# Binding a DUF4258 protein with a helical minibinder

The target is a DUF4258 domain-containing protein from Moorella. Its site spans helices and strands, mixing aromatic side chains with several arginines.

Target sequence: MILKSFSALRPLIFKVIPHAIERFRERVDPGMSDEQIADFLFEAWKEARPLGRYVKGGGRYAGRGVVFGVERRGGVTTVVTVHGREDEFIWNRQTFRRAAARGVLRWR

Starting binder, 66 residues: MSLSQKLLPLKFRLYPEYVELRRRGVSEREAKREIRRRARRAFRENGIAPEDEGLGMDQVELVLAA

Structure prediction before any mutation:
């Protein structure tokens, strides 16, 4: 995926550390440049929703199909890691329950 | 191996372990507590980095909330 460079639009209060860029390439898209990844994660953050339990000062979020970790300190939002694509994980209890029941039934 | 690939087998292992505890009469609260403890141990044993453990536990909570 090729993103237009809008780095001049990314605010100084949003940062992506090198580790998160490495994780993004490893887990999401190895072909994107550092700047493309940072721009993508900023856009993802603008529409992100929290996952799991809310954690003061940060947490886990999903946006634009990517799951990532955020820390907030002194009004600065920092993406500290990228966990992977959202569609790699089961998020629905009933979907997991059905899959687990299928496995359990086969073993009986 | 992706994070989801590491987590999926753990979820399928932990679910029957939870069911077995409940079948043996362990309370829901106590069985969930035990499975959470096993999950954290399994994360370390299976190379789940500390940064990923929060997401890992989110996935285990789906197992326990079923």

Binder helices 1 and 3 both lie against target F89 and F96, while binder E51, D52 and D58 pair with target R23, R27 and R60, respectively. Each trial mutates the reference, meaning the best design so far. All structures and outcomes here are computed, with no experiment behind them.

## The aromatic surface and its charged neighbours

Trial 1. What do S4F and F12Y do in helix 1?

Result: The predicted effect is strongly negative. Binder S4 originally hydrogen-bonds to target E88, and F12 touches target F96, A99 and A100. The variant cannot be placed reliably, so contacts reveal no cause.

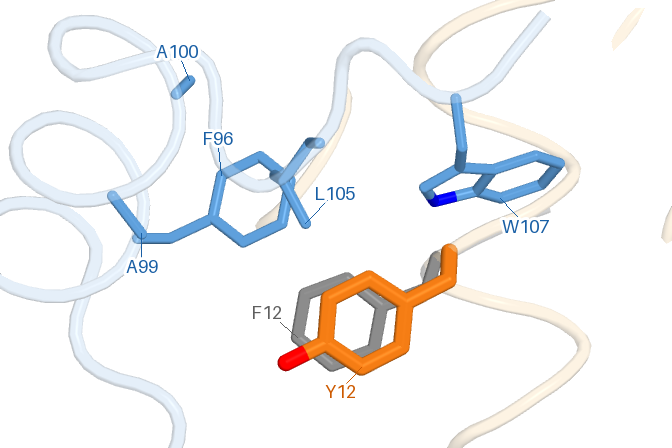
F12Y near target F96, A99 and A100, with the old side chain gray, the new one orange and target residues blue. Here and below, any dashes link polar atoms that lie close in one sampled model; the description keeps to bonds found in a majority of the models.

Trial 2. How about Y15F with L55Q?

Result: Strongly negative, with no dependable pose predicted. In the reference, binder Y15 touches target F96 and A100, and L55 sits among target R60, V67, H83, F89 and W91. Polar glutamine may suit those largely hydrophobic surroundings poorly.

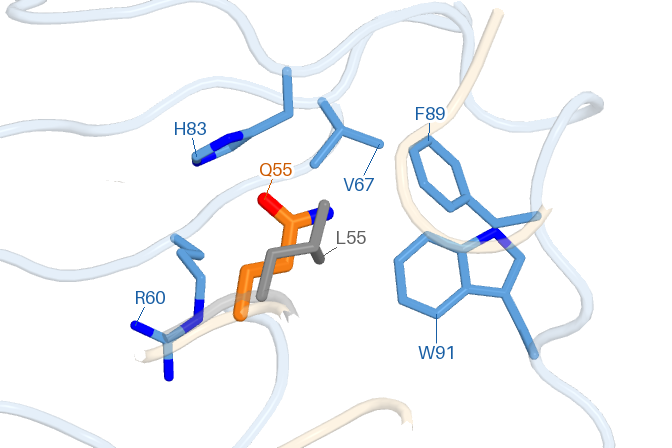
L55Q, overlaid on the reference pose, among target V67, H83, F89 and W91.

Trial 3. What if helix 3 takes E51R and A66L?

Result: The prediction is sharply negative and the placement uncertain. Reversing the charge at binder 51 plausibly repels target R23. Binder A66 bonds to target R97 through its backbone, which leucine could also do.

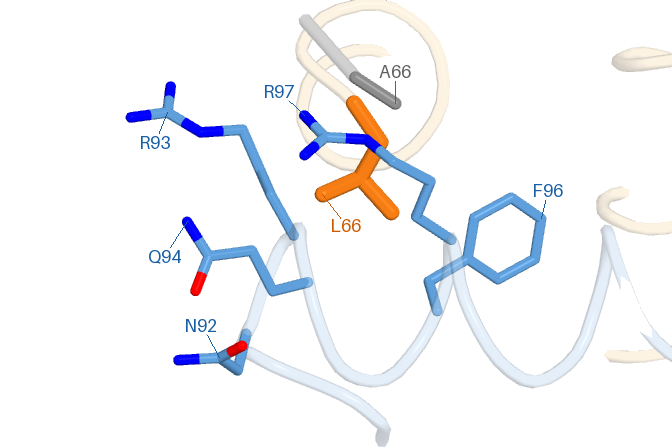
A66L, overlaid on the reference pose, near target R93, F96 and R97.

Trial 4. What comes of adding rings with L55F and V63F?

Result: The predicted effect is about neutral, so the starting design stays. Binder F55 keeps leucine's partners. F63 still touches target F96, and backbone bonding to target R97 moves from binder 66 to 63 and 65.

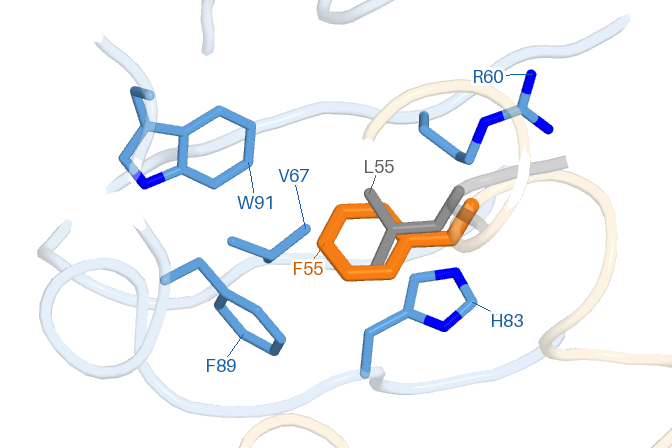
L55F among target R60, V67, H83, F89 and W91.

Trial 5. What happens when F12Y accompanies L62E?

Result: The predicted effect is strongly positive, and both mutations enter the reference. The pose shifts, and binder Y12 keeps target F96 while exchanging A100 for L105. Binder E62 forms a salt bridge with target R93, which leucine only touches, and S2 and S4 gain hydrogen bonds to target E88 and N92. Either mutation could be responsible.

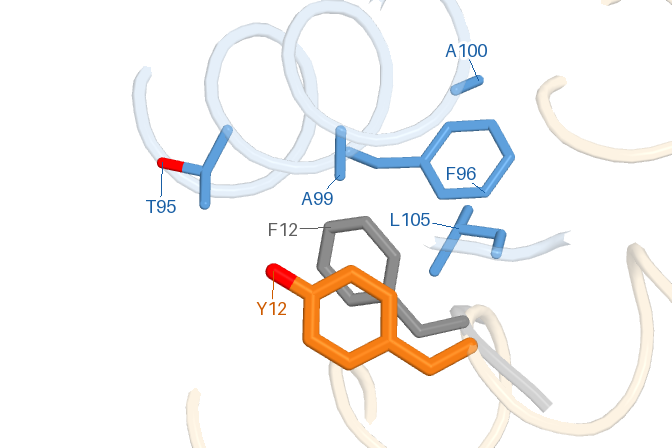
F12Y beside target F96, A99, A100 and L105.

## Side chains facing the target's arginines

Trial 6. Where do L8S and D52Y take the design?

Result: In a strongly negative direction, with no trustworthy pose predicted. Serine probably cannot replace binder L8 against target N92, T95 and F96, and tyrosine lacks the charge that pairs D52 with target R27.

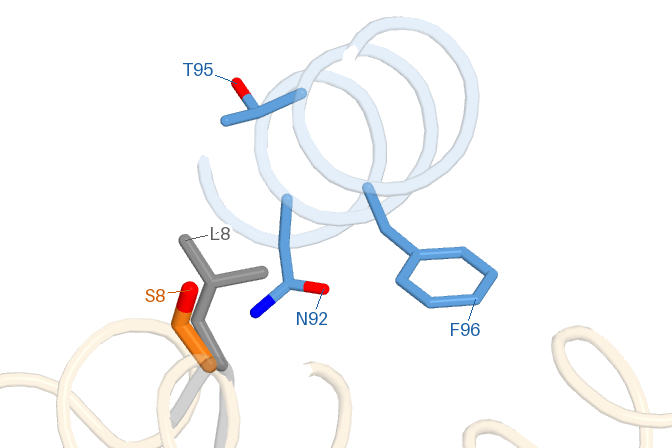
L8S, overlaid on the reference pose, near target N92, T95 and F96.

Trial 7. And L55Y with E62K?

Result: A large negative effect is predicted, without a settled pose. Lysine may repel target R93, the partner of binder E62, while tyrosine may fit poorly where L55 meets target R60, H83 and F89.

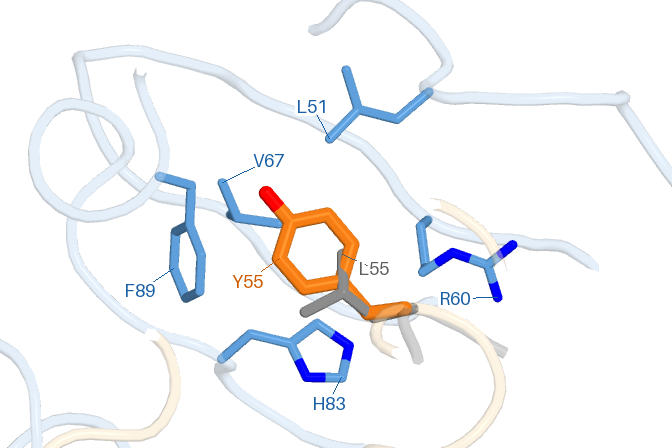
L55Y near target R60, H83 and F89.

Trial 8. What follows from E51D and Q59M?

Result: The predicted effect is strongly negative. The shorter binder D51 keeps target H19, R23 and T81, and M59 reaches target W91. However, binder S2 and S4 lose their hydrogen bonds to target E88 and N92, which may matter more.

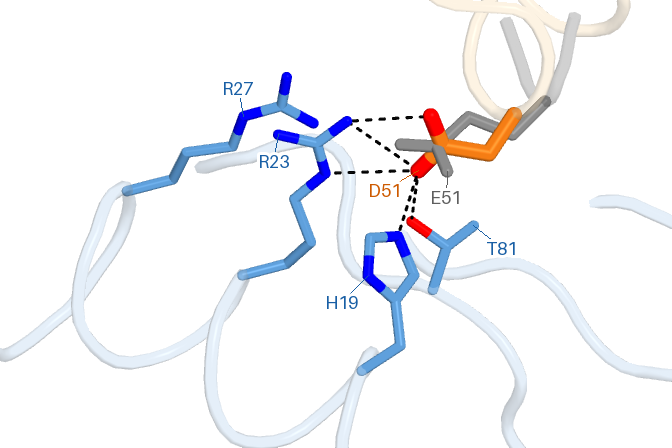
E51D beside target H19, R23, R27 and T81.

Trial 9. Suppose E51D comes with S4P instead?

Result: Again the prediction is strongly negative. Binder D51 keeps its partners, but the pose shifts. P4 touches target E88 and F89 without serine's hydrogen bonds, consistent with proline having neither a hydroxyl nor a backbone NH.

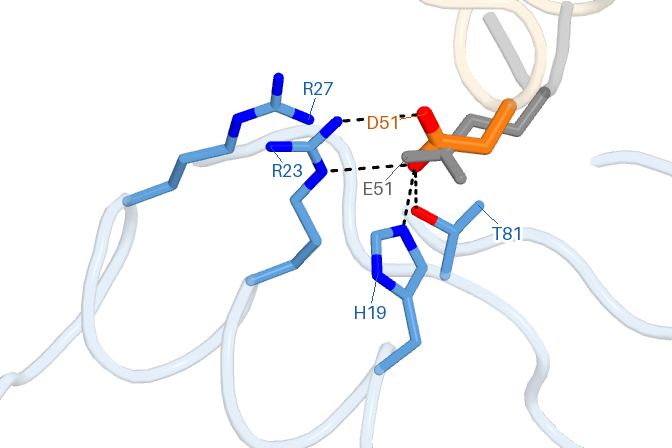
E51D near target H19, R23 and T81.

## Around target F96, L105 and R60

Trial 10. How does the design respond to Y12H and V63P?

Result: The predicted response is strongly negative, with a shifted pose. The smaller binder H12 retains target F96 but loses A99 and L105. P63 still touches target F96, though proline may strain helix 3.

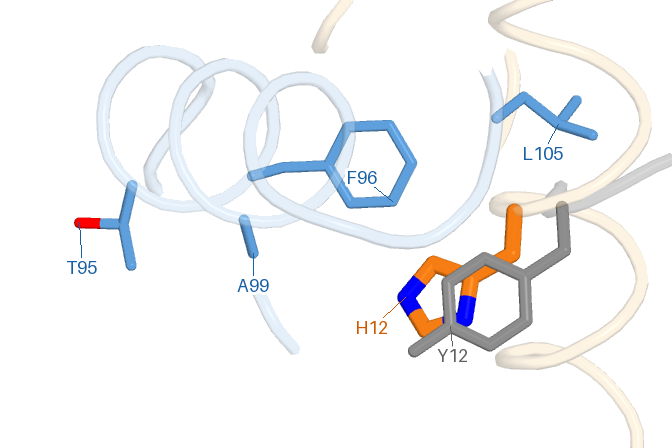
Y12H near target F96, A99 and L105.

Trial 11. What about P16S and D58E?

Result: Their predicted effect is strongly negative. Binder E58 keeps the salt bridge to target R60 and adds packing, but S16 gives up proline's contact with target L105. Binder S2 and S4 also lose their reference hydrogen bonds, although S4 finds another to target E88.

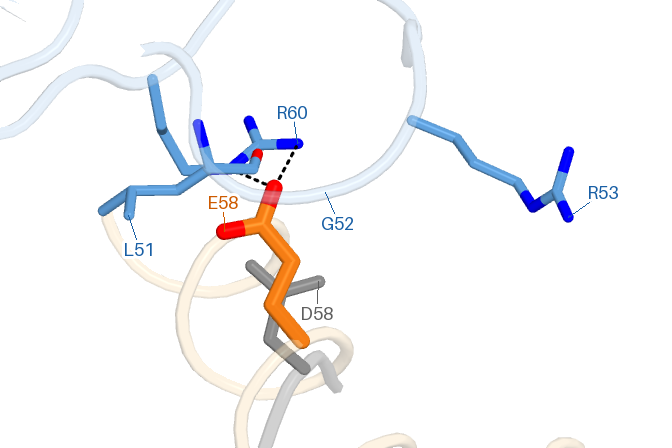
D58E beside target L51, G52 and R60.

Trial 12. What do S4W and P16D bring?

Result: A strongly negative prediction, with no reliable placement. Tryptophan may be too bulky where binder S4 meets target E88 and F89, or aspartate may be unsuited to P16's hydrophobic neighbour, target L105.

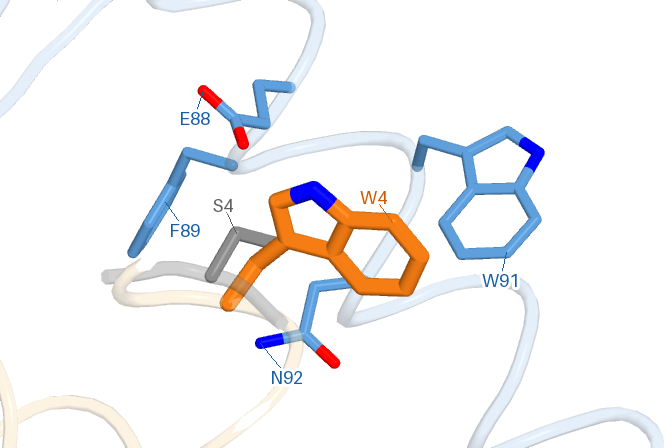
S4W near target E88, F89, W91 and N92.

Trial 13. How does E51S fare alongside L55F?

Result: The predicted effect is strongly negative. The pose shifts, and binder S51 loses the salt bridge to target R23 and hydrogen bonds to H19 and T81. F55 adds target V67. The missing acid is a plausible cause, though not an isolated one.

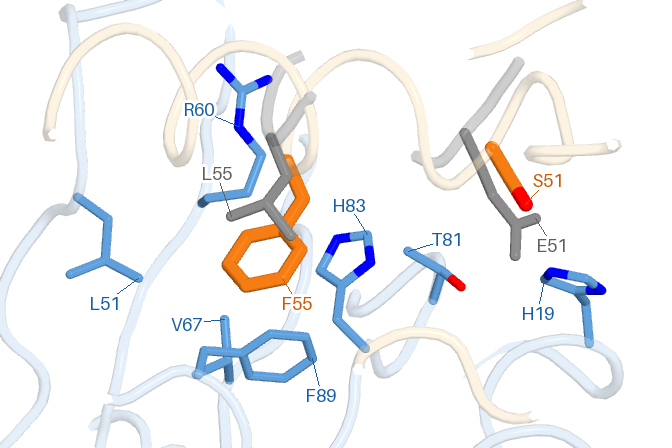
L55F and E51S with target H19, R60, V67, T81 and H83.

Trial 14. What is the effect of E17A with V63F?

Result: Strongly negative, by prediction. Binder 17 has no lasting target contact either way, while F63 loses valine's contact with target F96. That contact survives in trial 4, so the ring's fit seems to depend on context.

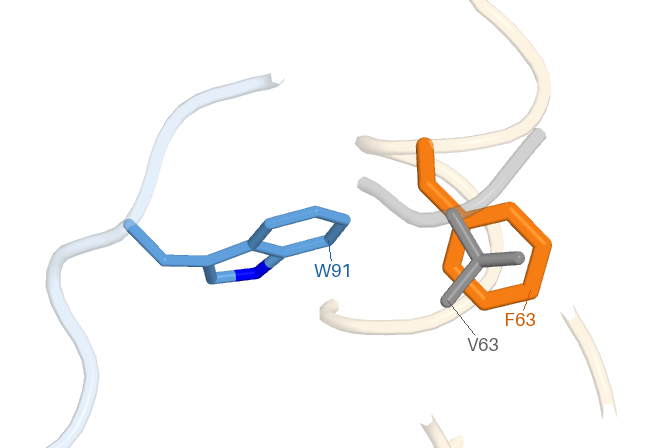
V63F and target W91, with the reference binder overlaid on the new pose.

Trial 15. What if G54Q joins Q59Y?

Result: The pair is strongly negative in prediction, leaving the pose unresolved. Binder G54 only grazes target R60, as Q59 does target F89 and N92. Larger side chains may lack room there.

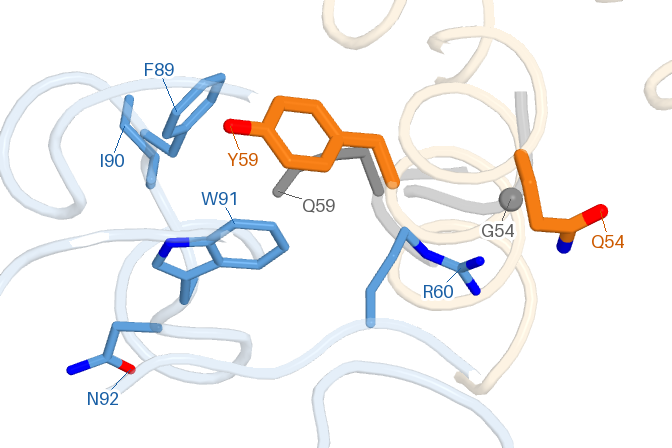
Q59Y and G54Q near target R60, F89 and N92.

Trial 16. And the smaller changes Y15F and G54A?

Result: The predicted effect is strongly negative here too. Binder A54 rests against target R60, F15 trades target L105 for R97, and the pose shifts. Losing hydrogen bonds from binder S2 and S4 may contribute.

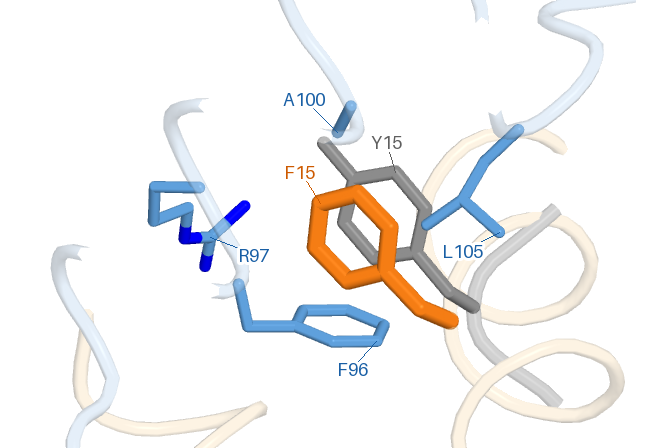
Y15F near target F96, R97, A100 and L105.

## Along binder helix 1

Trial 17. What happens with S4F and P16N?

Result: The predicted effect is positive, and both mutations join the reference. Binder F4 keeps the backbone bond to target N92 and extends its packing to V67, H83 and G84. N16 replaces proline's packing with a hydrogen bond to the backbone of target L105. S4F also appears in trial 1, so its companions evidently matter.

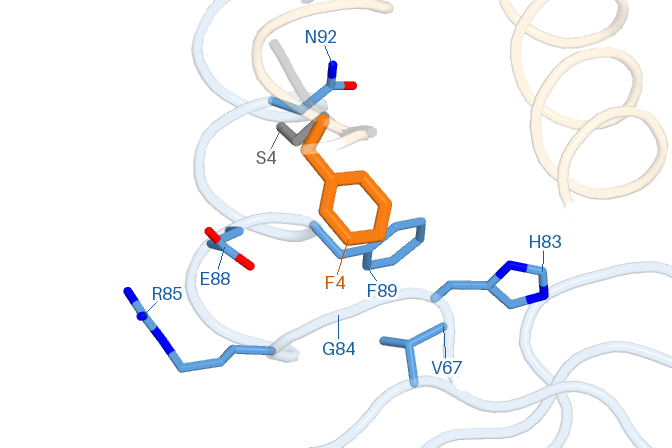
S4F among target V67, H83, G84, E88, F89 and N92.

Trial 18. How do N16Y and E17V compare?

Result: Their predicted effect is strongly negative. Binder Y16 merely brushes target W107, and position 17 still has no stable target contact. The lost hydrogen bond to target L105 is a possible reason.

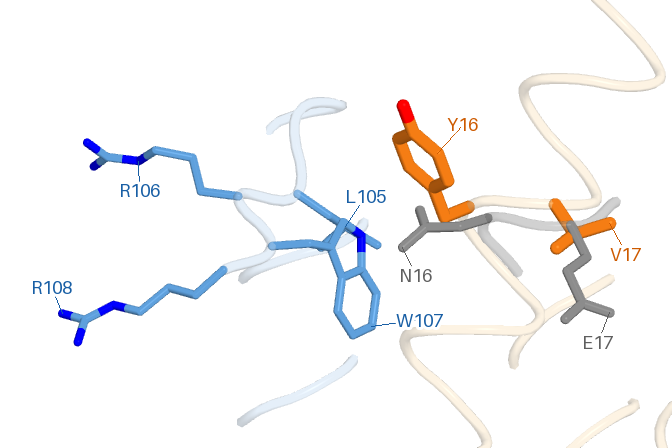
N16Y and E17V with target L105, R106 and W107.

## The whole interface

The best design comes from trial 17. It carries S4F, F12Y, P16N and L62E, with a strongly positive predicted effect relative to the start.

Final binder: MSLFQKLLPLKYRLYNEYVELRRRGVSEREAKREIRRRARRAFRENGIAPEDEGLGMDQVEEVLAA

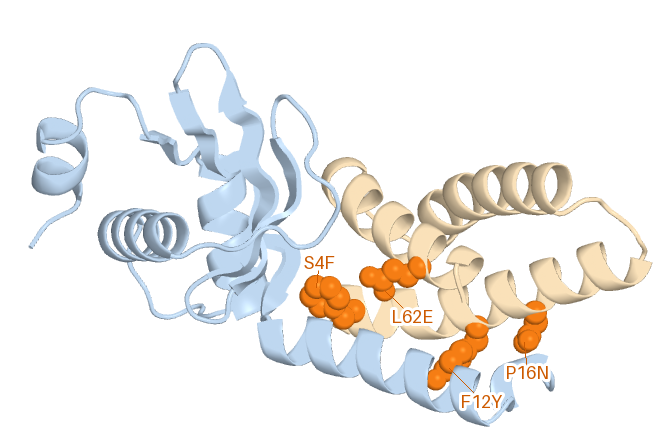
The final complex, with the target pale blue, the binder pale orange and side chains that differ from the start as orange spheres.

What does this target want? On binder helix 1, the predictions favor phenylalanine at 4 against target H83 and F89, leucine at 8 and tyrosines at 12 and 15 around target F96, and asparagine at 16 bonding to the backbone of target L105. Hydrogen bonds to target E88 and N92 accompany that packing.

On helix 3, they favor acidic E51, D52 and D58 opposite target R23, R27 and R60, with hydrophobic L55 and V63 for packing. Binder E62 also belongs to the favored combination, although its salt bridge to target R93 is absent from the final model.

The predictions disfavor designs that put positive charge opposite the arginines, remove the paired acids, make binder 8 or 55 polar, enlarge 54, or introduce proline at 4 or 63. Because the mutations come in pairs, each of these preferences is an inference that depends on the surrounding sequence.